Researcher: The target is a bacterial polyketide cyclase: MNSKTLTVSIKASPKKVFEFASKPENMPKWAQAFCKSIKMDGNAWRIETPMGPAKVRFVTDAKNGVLDHYVEVAPGVTVYVPMRVVANGKDSEVIFTLFQLPSMADDKFAEDIHMVEQDLSTLKKCCEG

The starting nanobody, numbered sequentially along its chain, is: EVQLVESGGGLVQAGGSLRLSCAASGFTYDFLMSGWYRQAPGKQRVVVASIFTGGSTYYPDSVKGRFTISRDNAKNTVYLQMNSLKPEDTAVYYCAKAFLSRGFTAHWGQGTQVTVSS

Folding the sequences together gives this model.
Amino acid sequence: MNSKTLTVSIKASPKKVFEFASKPENMPKWAQAFCKSIKMDGNAWRIETPMGPAKVRFVTDAKNGVLDHYVEVAPGVTVYVPMRVVANGKDSEVIFTLFQLPSMADDKFAEDIHMVEQDLSTLKKCCEG
Amino acid sequence: EVQLVESGGGLVQAGGSLRLSCAASGFTYDFLMSGWYRQAPGKQRVVVASIFTGGSTYYPDSVKGRFTISRDNAKNTVYLQMNSLKPEDTAVYYCAKAFLSRGFTAHWGQGTQVTVSS
Repeated sequence: MNSKTLTVSIKASPKKVFEFASKPENMPKWAQAFCKSIKMDGNAWRIETPMGPAKVRFVTDAKNGVLDHYVEVAPGVTVYVPMRVVANGKDSEVIFTLFQLPSMADDKFAEDIHMVEQDLSTLKKCCEG
Repeated sequence: EVQLVESGGGLVQAGGSLRLSCAASGFTYDFLMSGWYRQAPGKQRVVVASIFTGGSTYYPDSVKGRFTISRDNAKNTVYLQMNSLKPEDTAVYYCAKAFLSRGFTAHWGQGTQVTVSS
């Protein structure tokens, strides 16, 4: 499976970046290409995306900078989003891996990469501000 | 090149019905989801129906019970049956076909106007 790992350098401590990015309510503030809004609905986090509603399960680990999440777009149909924050001296690197499913056209995967690049740039601004 | 062409829009009186069609061509791969979206003047484009490869569907409360999405894979066509139409259903209707991805990247049609008069 083809993949692309994206990074962004953030001039803020890993603790500060993790505390911002790990809060579900902050997702619409930085992941703007993906998440228009988020709310707890019953026992699941529900988001509104440009393509419709989805459920998100957050799997975070502050000690190791894990910001993973799983996006369920339909029953049994889930996107795994591996995301990390790691130290770079006093500052941070955020790591985000995208996967290209076998049926996905290359130009559509490039659009996906571009959208994530924009979201990571926004995350940087949110954390450095 | 993937092309999606909507048809079946037009002017209809409140309480009436329309059936939209989305004919797809130019692809050799399966999409995860097909959907119908609408955009009223000055508003954001919003989903009104989705159908996934497994057959499950989604409708927002505003259209549930009135709109039905269906597909005919032999004809590469997705349909939206719209019943009990209201003036607030007036919008440009778009079809889209999307992959399973974090960014929800999709191919979009050009749109077809639906106008519901009171």

Modeller: All structures and outcomes here are computed predictions, unconfirmed by experiment.

Researcher: Tell me if S101K/G103W, in the binder's CDR3, compromises binding.

Modeller: Yes, predicted binding is compromised. Lys101 still touches target Met104 and adds a hydrogen bond to the backbone of target Phe99. Trp103 reaches target Phe34, Phe96 and Asp119, but loses glycine's backbone hydrogen bond to target Asp112. The added bulk may displace the loop, since neighbouring contacts also go.

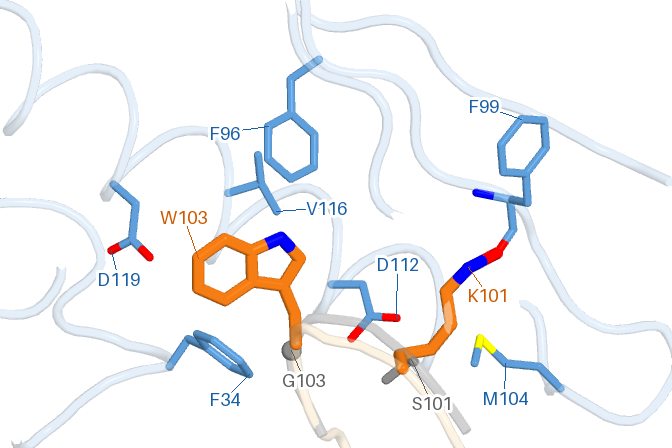
S101K/G103W is shown near target Phe34, Phe96, Met104 and Asp112, with old side chains gray, new ones orange and target residues blue. These views use one predicted model apiece and draw its polar contacts as dashes; some don't hold up in repeat predictions, and the text doesn't count them.

Researcher: Is the Y29S/F99Y design a stronger binder than the parent sequence?

Modeller: Yes, it is predicted to be stronger, and it becomes the parent sequence. In CDR1, Ser29 gives up tyrosine's contacts with target Ser103 and Ala105, while binder Asp30 settles against that serine. In CDR3, Tyr99 meets target Ser103, Met104 and Lys108 just as phenylalanine does. These contacts don't reveal which swap helps.

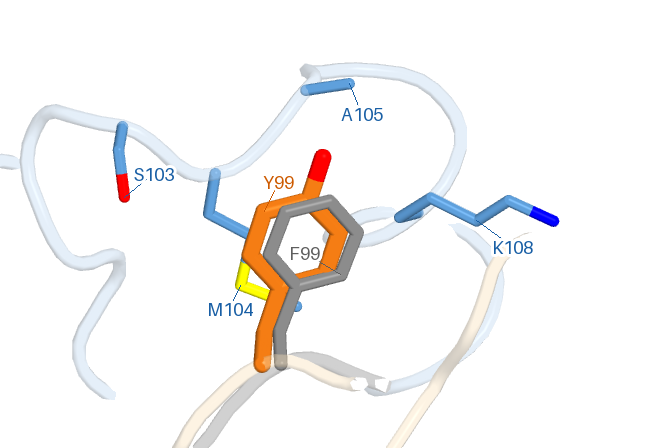
F99Y is shown beside target Ser103, Met104, Ala105 and Lys108.

Researcher: Is D30K/A106W tolerated without loss of affinity?

Modeller: No, predicted affinity falls sharply. In the parent sequence, the backbones of Asp30 and CDR3's Ala106 hydrogen-bond to target Ser103 and Lys108, respectively. This design cannot be placed reliably on the target, so charge reversal and crowding are only possible explanations.

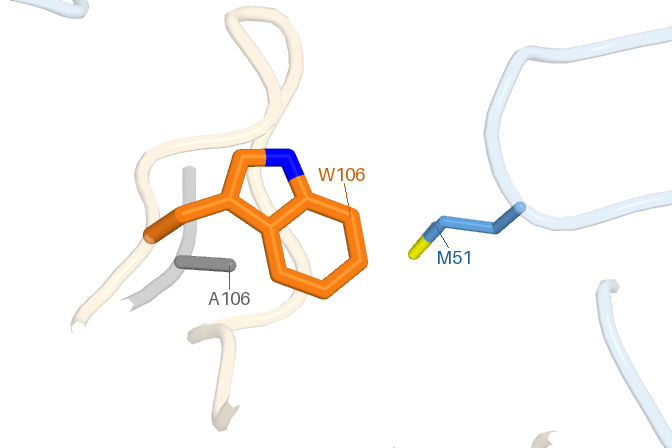
A106W is shown beside target Met51.

Researcher: Judge Y58N/R102I: does binding to the target drop?

Modeller: Yes, modelled binding drops steeply. CDR2's Tyr58 rests on target Pro53, which asparagine only grazes. In CDR3, Ile102 keeps hydrophobic contact with target Phe96 and Leu98 but cannot replace arginine's salt bridge to target Asp119. Either loss could matter.

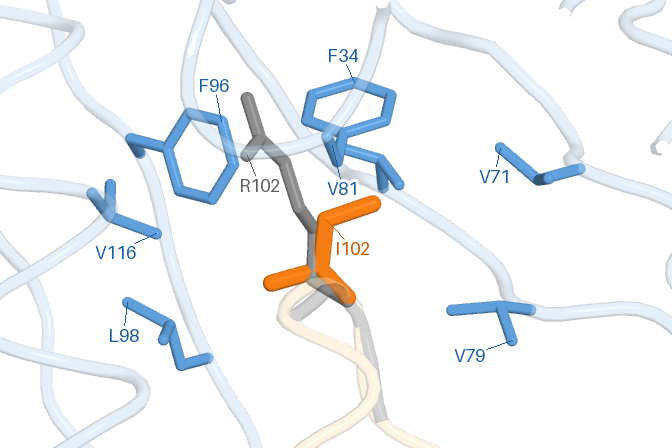
R102I is shown among target Phe34, Val81, Phe96 and Leu98.

Researcher: Does Y99E/S101V improve affinity?

Modeller: No, expected affinity is far lower. Val101 touches target Met104 as serine does, but Glu99 loses the ring's contacts with target Ser103 and Lys108. Binder Leu100 also leaves target Val77 and Val79. A broad ring seems to suit position 99 better than a negative charge, despite the nearby lysine.

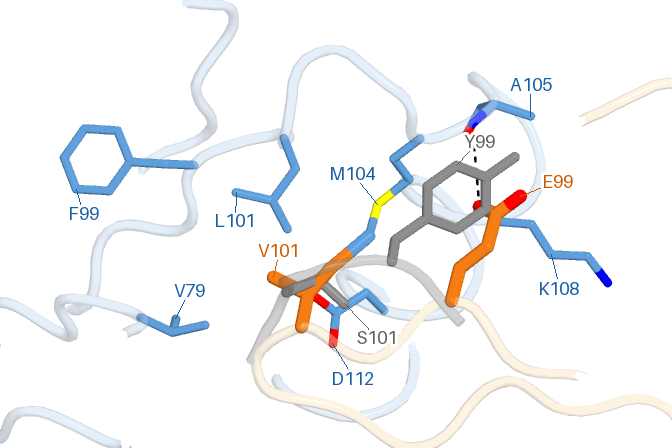
Y99E/S101V is shown near target Val79, Met104 and Lys108.

Researcher: Tell me if S101R/R102E compromises binding.

Modeller: Yes, severely, by the prediction. No dependable bound structure emerges, so the new contacts are unknown. The parent sequence has Ser101 against target Met104 and Arg102 paired with target Asp119. Glutamate would plausibly repel that aspartate, and an arginine one position earlier doesn't rescue the design.

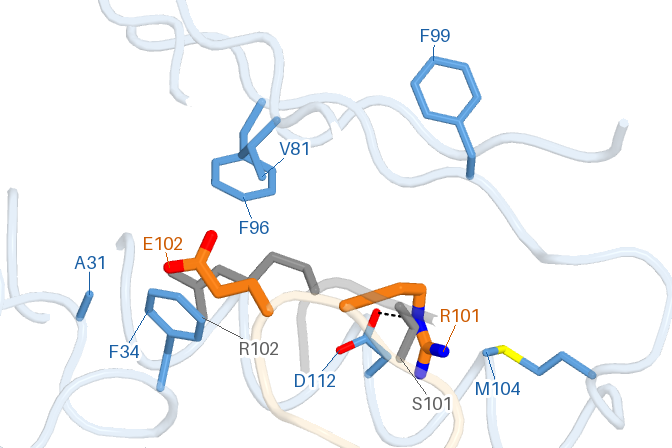
S101R/R102E is shown near target Phe34, Phe96, Met104 and Asp112.

Researcher: Is F52Y/A106G a stronger binder than the parent sequence?

Modeller: No, it is predicted to be about equivalent, so neither swap is kept. The CDR2 ring at 52 still touches target Ala74, trading target Val73 for Pro75. Gly106 preserves the hydrogen bond to target Lys108, which uses the binder's backbone and needs no methyl group.

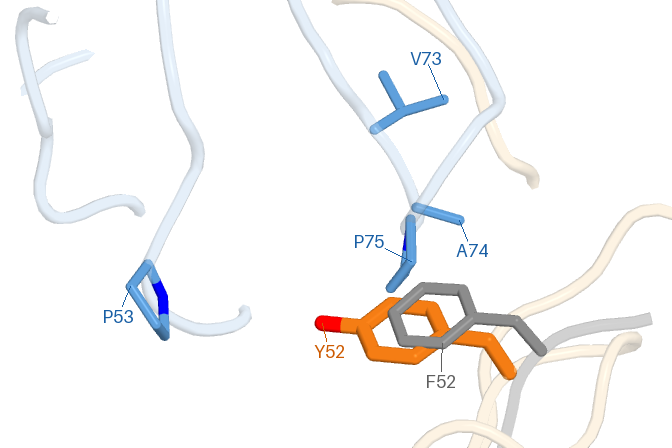
F52Y is shown beside target Pro53, Val73, Ala74 and Pro75.

Researcher: Is Y99V/H107L tolerated without loss of affinity?

Modeller: No, computed affinity declines. Tyr99 and His107, both in CDR3, lie against target Lys108. Val99 reaches only target Met104, and Leu107 finds no lasting partner. Uncovering the lysine's long side chain may account for the decline.

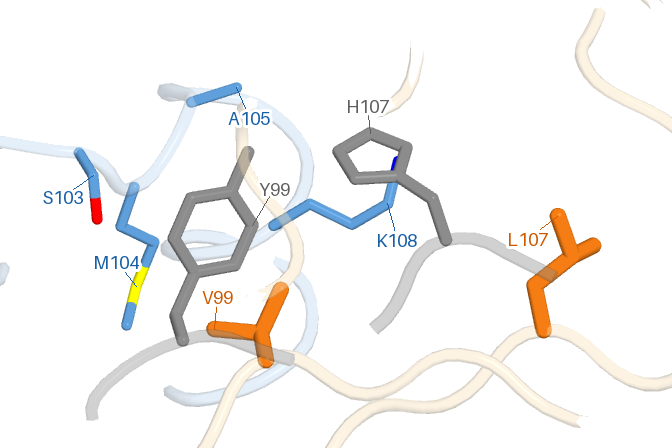
Y99V/H107L is shown near target Ser103, Met104 and Lys108.

Researcher: Judge Y99F/R102N: does binding drop?

Modeller: Yes, predicted binding drops. Binder Phe99 keeps target Met104 and Lys108 but loses target Ser103. Asn102 gains a backbone hydrogen bond to target Asp112, yet gives up the salt bridge and the packing against target Phe34, Phe96 and Val116. It is probably too short to fill arginine's place, though both swaps may contribute.

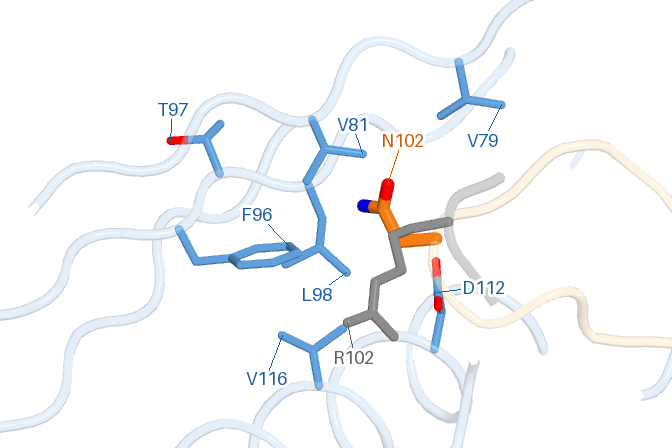
R102N is shown among target Phe96, Leu98, Asp112 and Val116.

Researcher: Does R102W/H107D improve affinity?

Modeller: No, modelled affinity falls. Trp102 spreads across the pocket, adding target Trp30, Ala31 and Val81, and hydrogen-bonds to target Asp112 and Asp119. Asp107 forms a salt bridge with target Lys108, where histidine simply packs. These gains apparently fail to offset the lost charge pairing at 102 and the contacts shed elsewhere in CDR3.

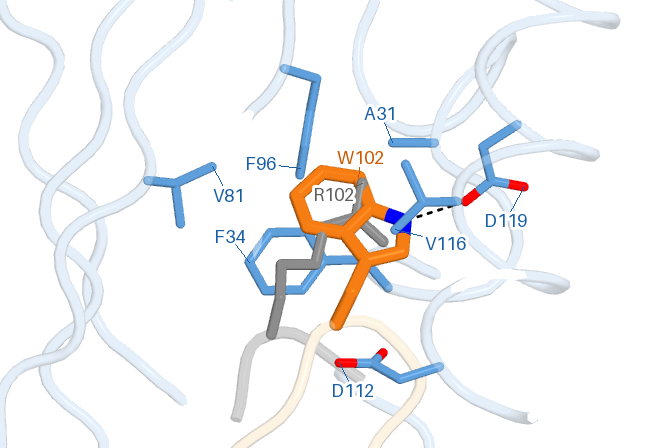
R102W is shown among target Phe34, Phe96, Asp112 and Asp119.

Researcher: Tell me if Y58R/Y99D compromises binding.

Modeller: Yes, predicted binding suffers greatly. Charged side chains replace the rings that cover target Pro53 and target Ser103, Met104 and Lys108. Lost aromatic packing is a reasonable guess, but the binder's placement is too uncertain to confirm it.

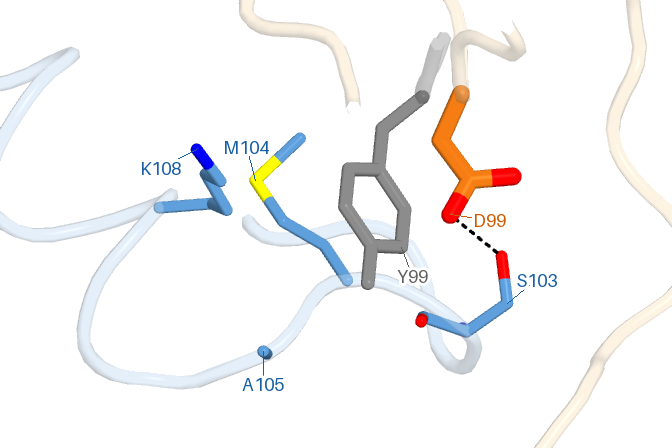
Y99D is shown beside target Ser103, Met104 and Lys108.

Researcher: Is Y99W/F104M a stronger binder than the parent sequence?

Modeller: No, expected binding is much the same, and the parent sequence stays. Trp99 retains tyrosine's partners and hydrogen-bonds to the backbone of target Ser103. The binder's new Met104, in CDR3, keeps target Met51 and Val73 while exchanging target Phe34 for Thr49. Both swaps conserve hydrophobic bulk, which may explain the tolerance.

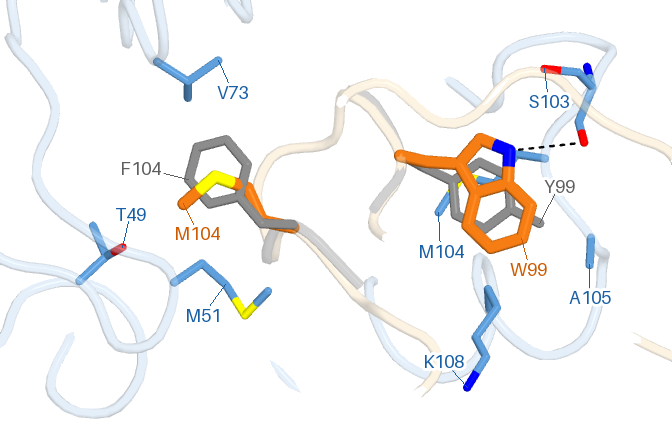
Y99W/F104M is shown near target Thr49, Met51, Val73, Ser103 and Lys108.

Researcher: Is D30T/Y99W tolerated without loss of affinity?

Modeller: No, predicted affinity decreases. Trp99 again keeps tyrosine's packing, while Thr30 only brushes target Ser103, losing aspartate's backbone hydrogen bond. That casts suspicion on D30T, but neither swap appears alone, and F52Y/A106G loses the same bond without a net penalty.

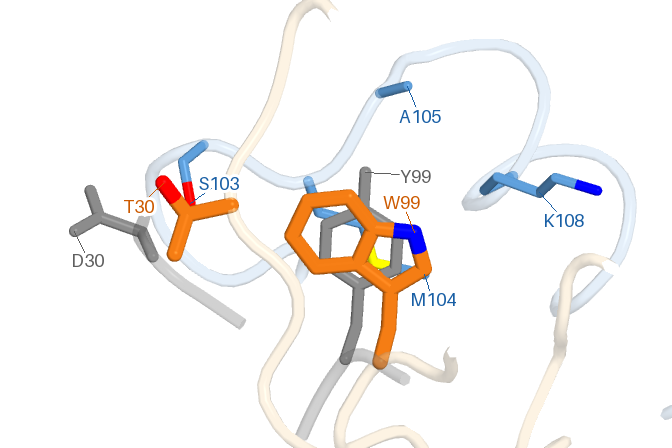
D30T/Y99W is shown beside target Ser103, Met104 and Lys108.

Researcher: Judge L100P/T105V: does binding drop?

Modeller: No, modelled binding climbs, and both CDR3 swaps enter the parent sequence. Pro100 keeps target Leu101 but loses leucine's contacts with target Val77, Thr78 and Val79. Val105 lies against target Lys108, Glu111 and Asp112 like threonine, without its hydrogen bond. The contacts don't explain the gain, although proline may stiffen the loop in a useful shape.

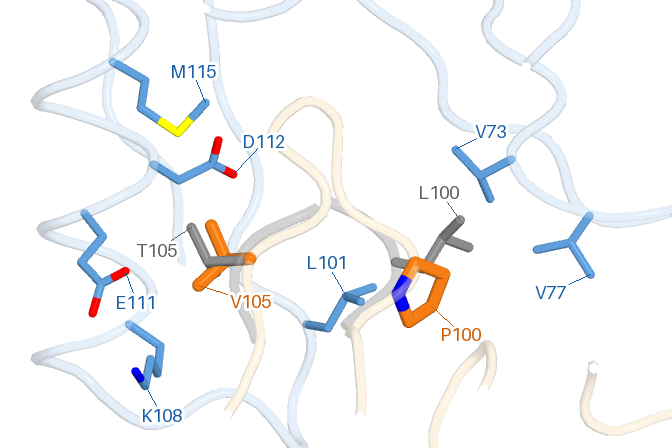
L100P/T105V is shown near target Val77, Leu101, Lys108, Glu111 and Asp112.

Researcher: Does L32V/F52Y improve affinity?

Modeller: Yes, predicted affinity improves, and both swaps are kept. CDR1's Val32 retains target Val73, Ala74 and Val77, and Tyr52 retains target Ala74 and Pro75. Elsewhere, binder Arg102 gains a hydrogen bond to target His69, while binder Gly103 loses its bond to target Asp112. A subtle repositioning may be responsible, but neither swap can be credited alone.

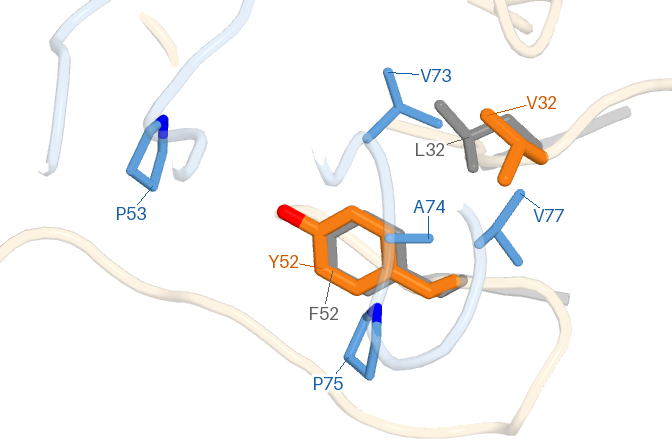
L32V/F52Y is shown beside target Val73, Ala74, Pro75 and Val77.

Researcher: Which design is best overall?

Modeller: Y29S/L32V/F52Y/F99Y/L100P/T105V, which has a confidently modelled interface and is predicted to bind far better than the start: EVQLVESGGGLVQAGGSLRLSCAASGFTSDFVMSGWYRQAPGKQRVVVASIYTGGSTYYPDSVKGRFTISRDNAKNTVYLQMNSLKPEDTAVYYCAKAYPSRGFVAHWGQGTQVTVSS

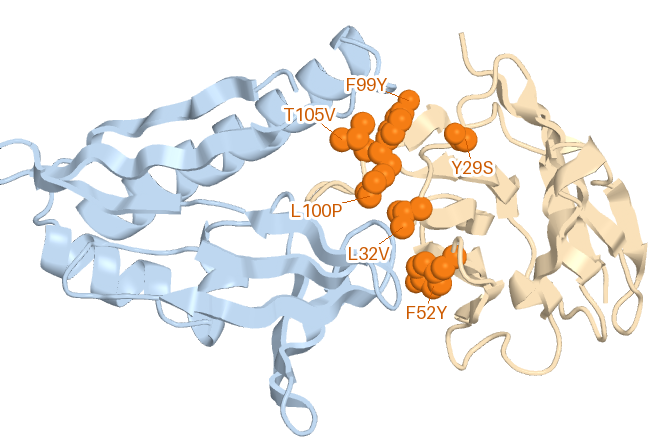
The final complex shows the target in pale blue, the binder in pale orange and side chains that differ from the start as orange spheres.

Researcher: What does this target want from a binder?

Modeller: The predictions favor an interface centred on CDR3. Arginine suits binder position 102, packing against target Phe34, Val81 and Phe96 while pairing with target Asp119. Position 99 favors an aromatic ring against target Met104 and Lys108, with tyrosine in the best design. Binder Val105, Ala106 and His107 surround the same lysine, and a hydrophobic side chain at binder 104 covers target Met51 and Val73.

Around that core, binder Val32 and Tyr52 meet the target stretch from Val73 to Val77, binder Tyr58 rests on target Pro53, and framework Tyr37 and Trp108 hold target Met51. The favored swaps come as pairs: Y29S/F99Y, L100P/T105V and L32V/F52Y.

The predictions disfavor designs that replace binder Arg102, Tyr58, Asp30 or His107, or put an acidic or small residue at 99, though each of those swaps comes with another. Extra contacts from a bulky tryptophan at 102 or 103 are no assurance of better predicted binding.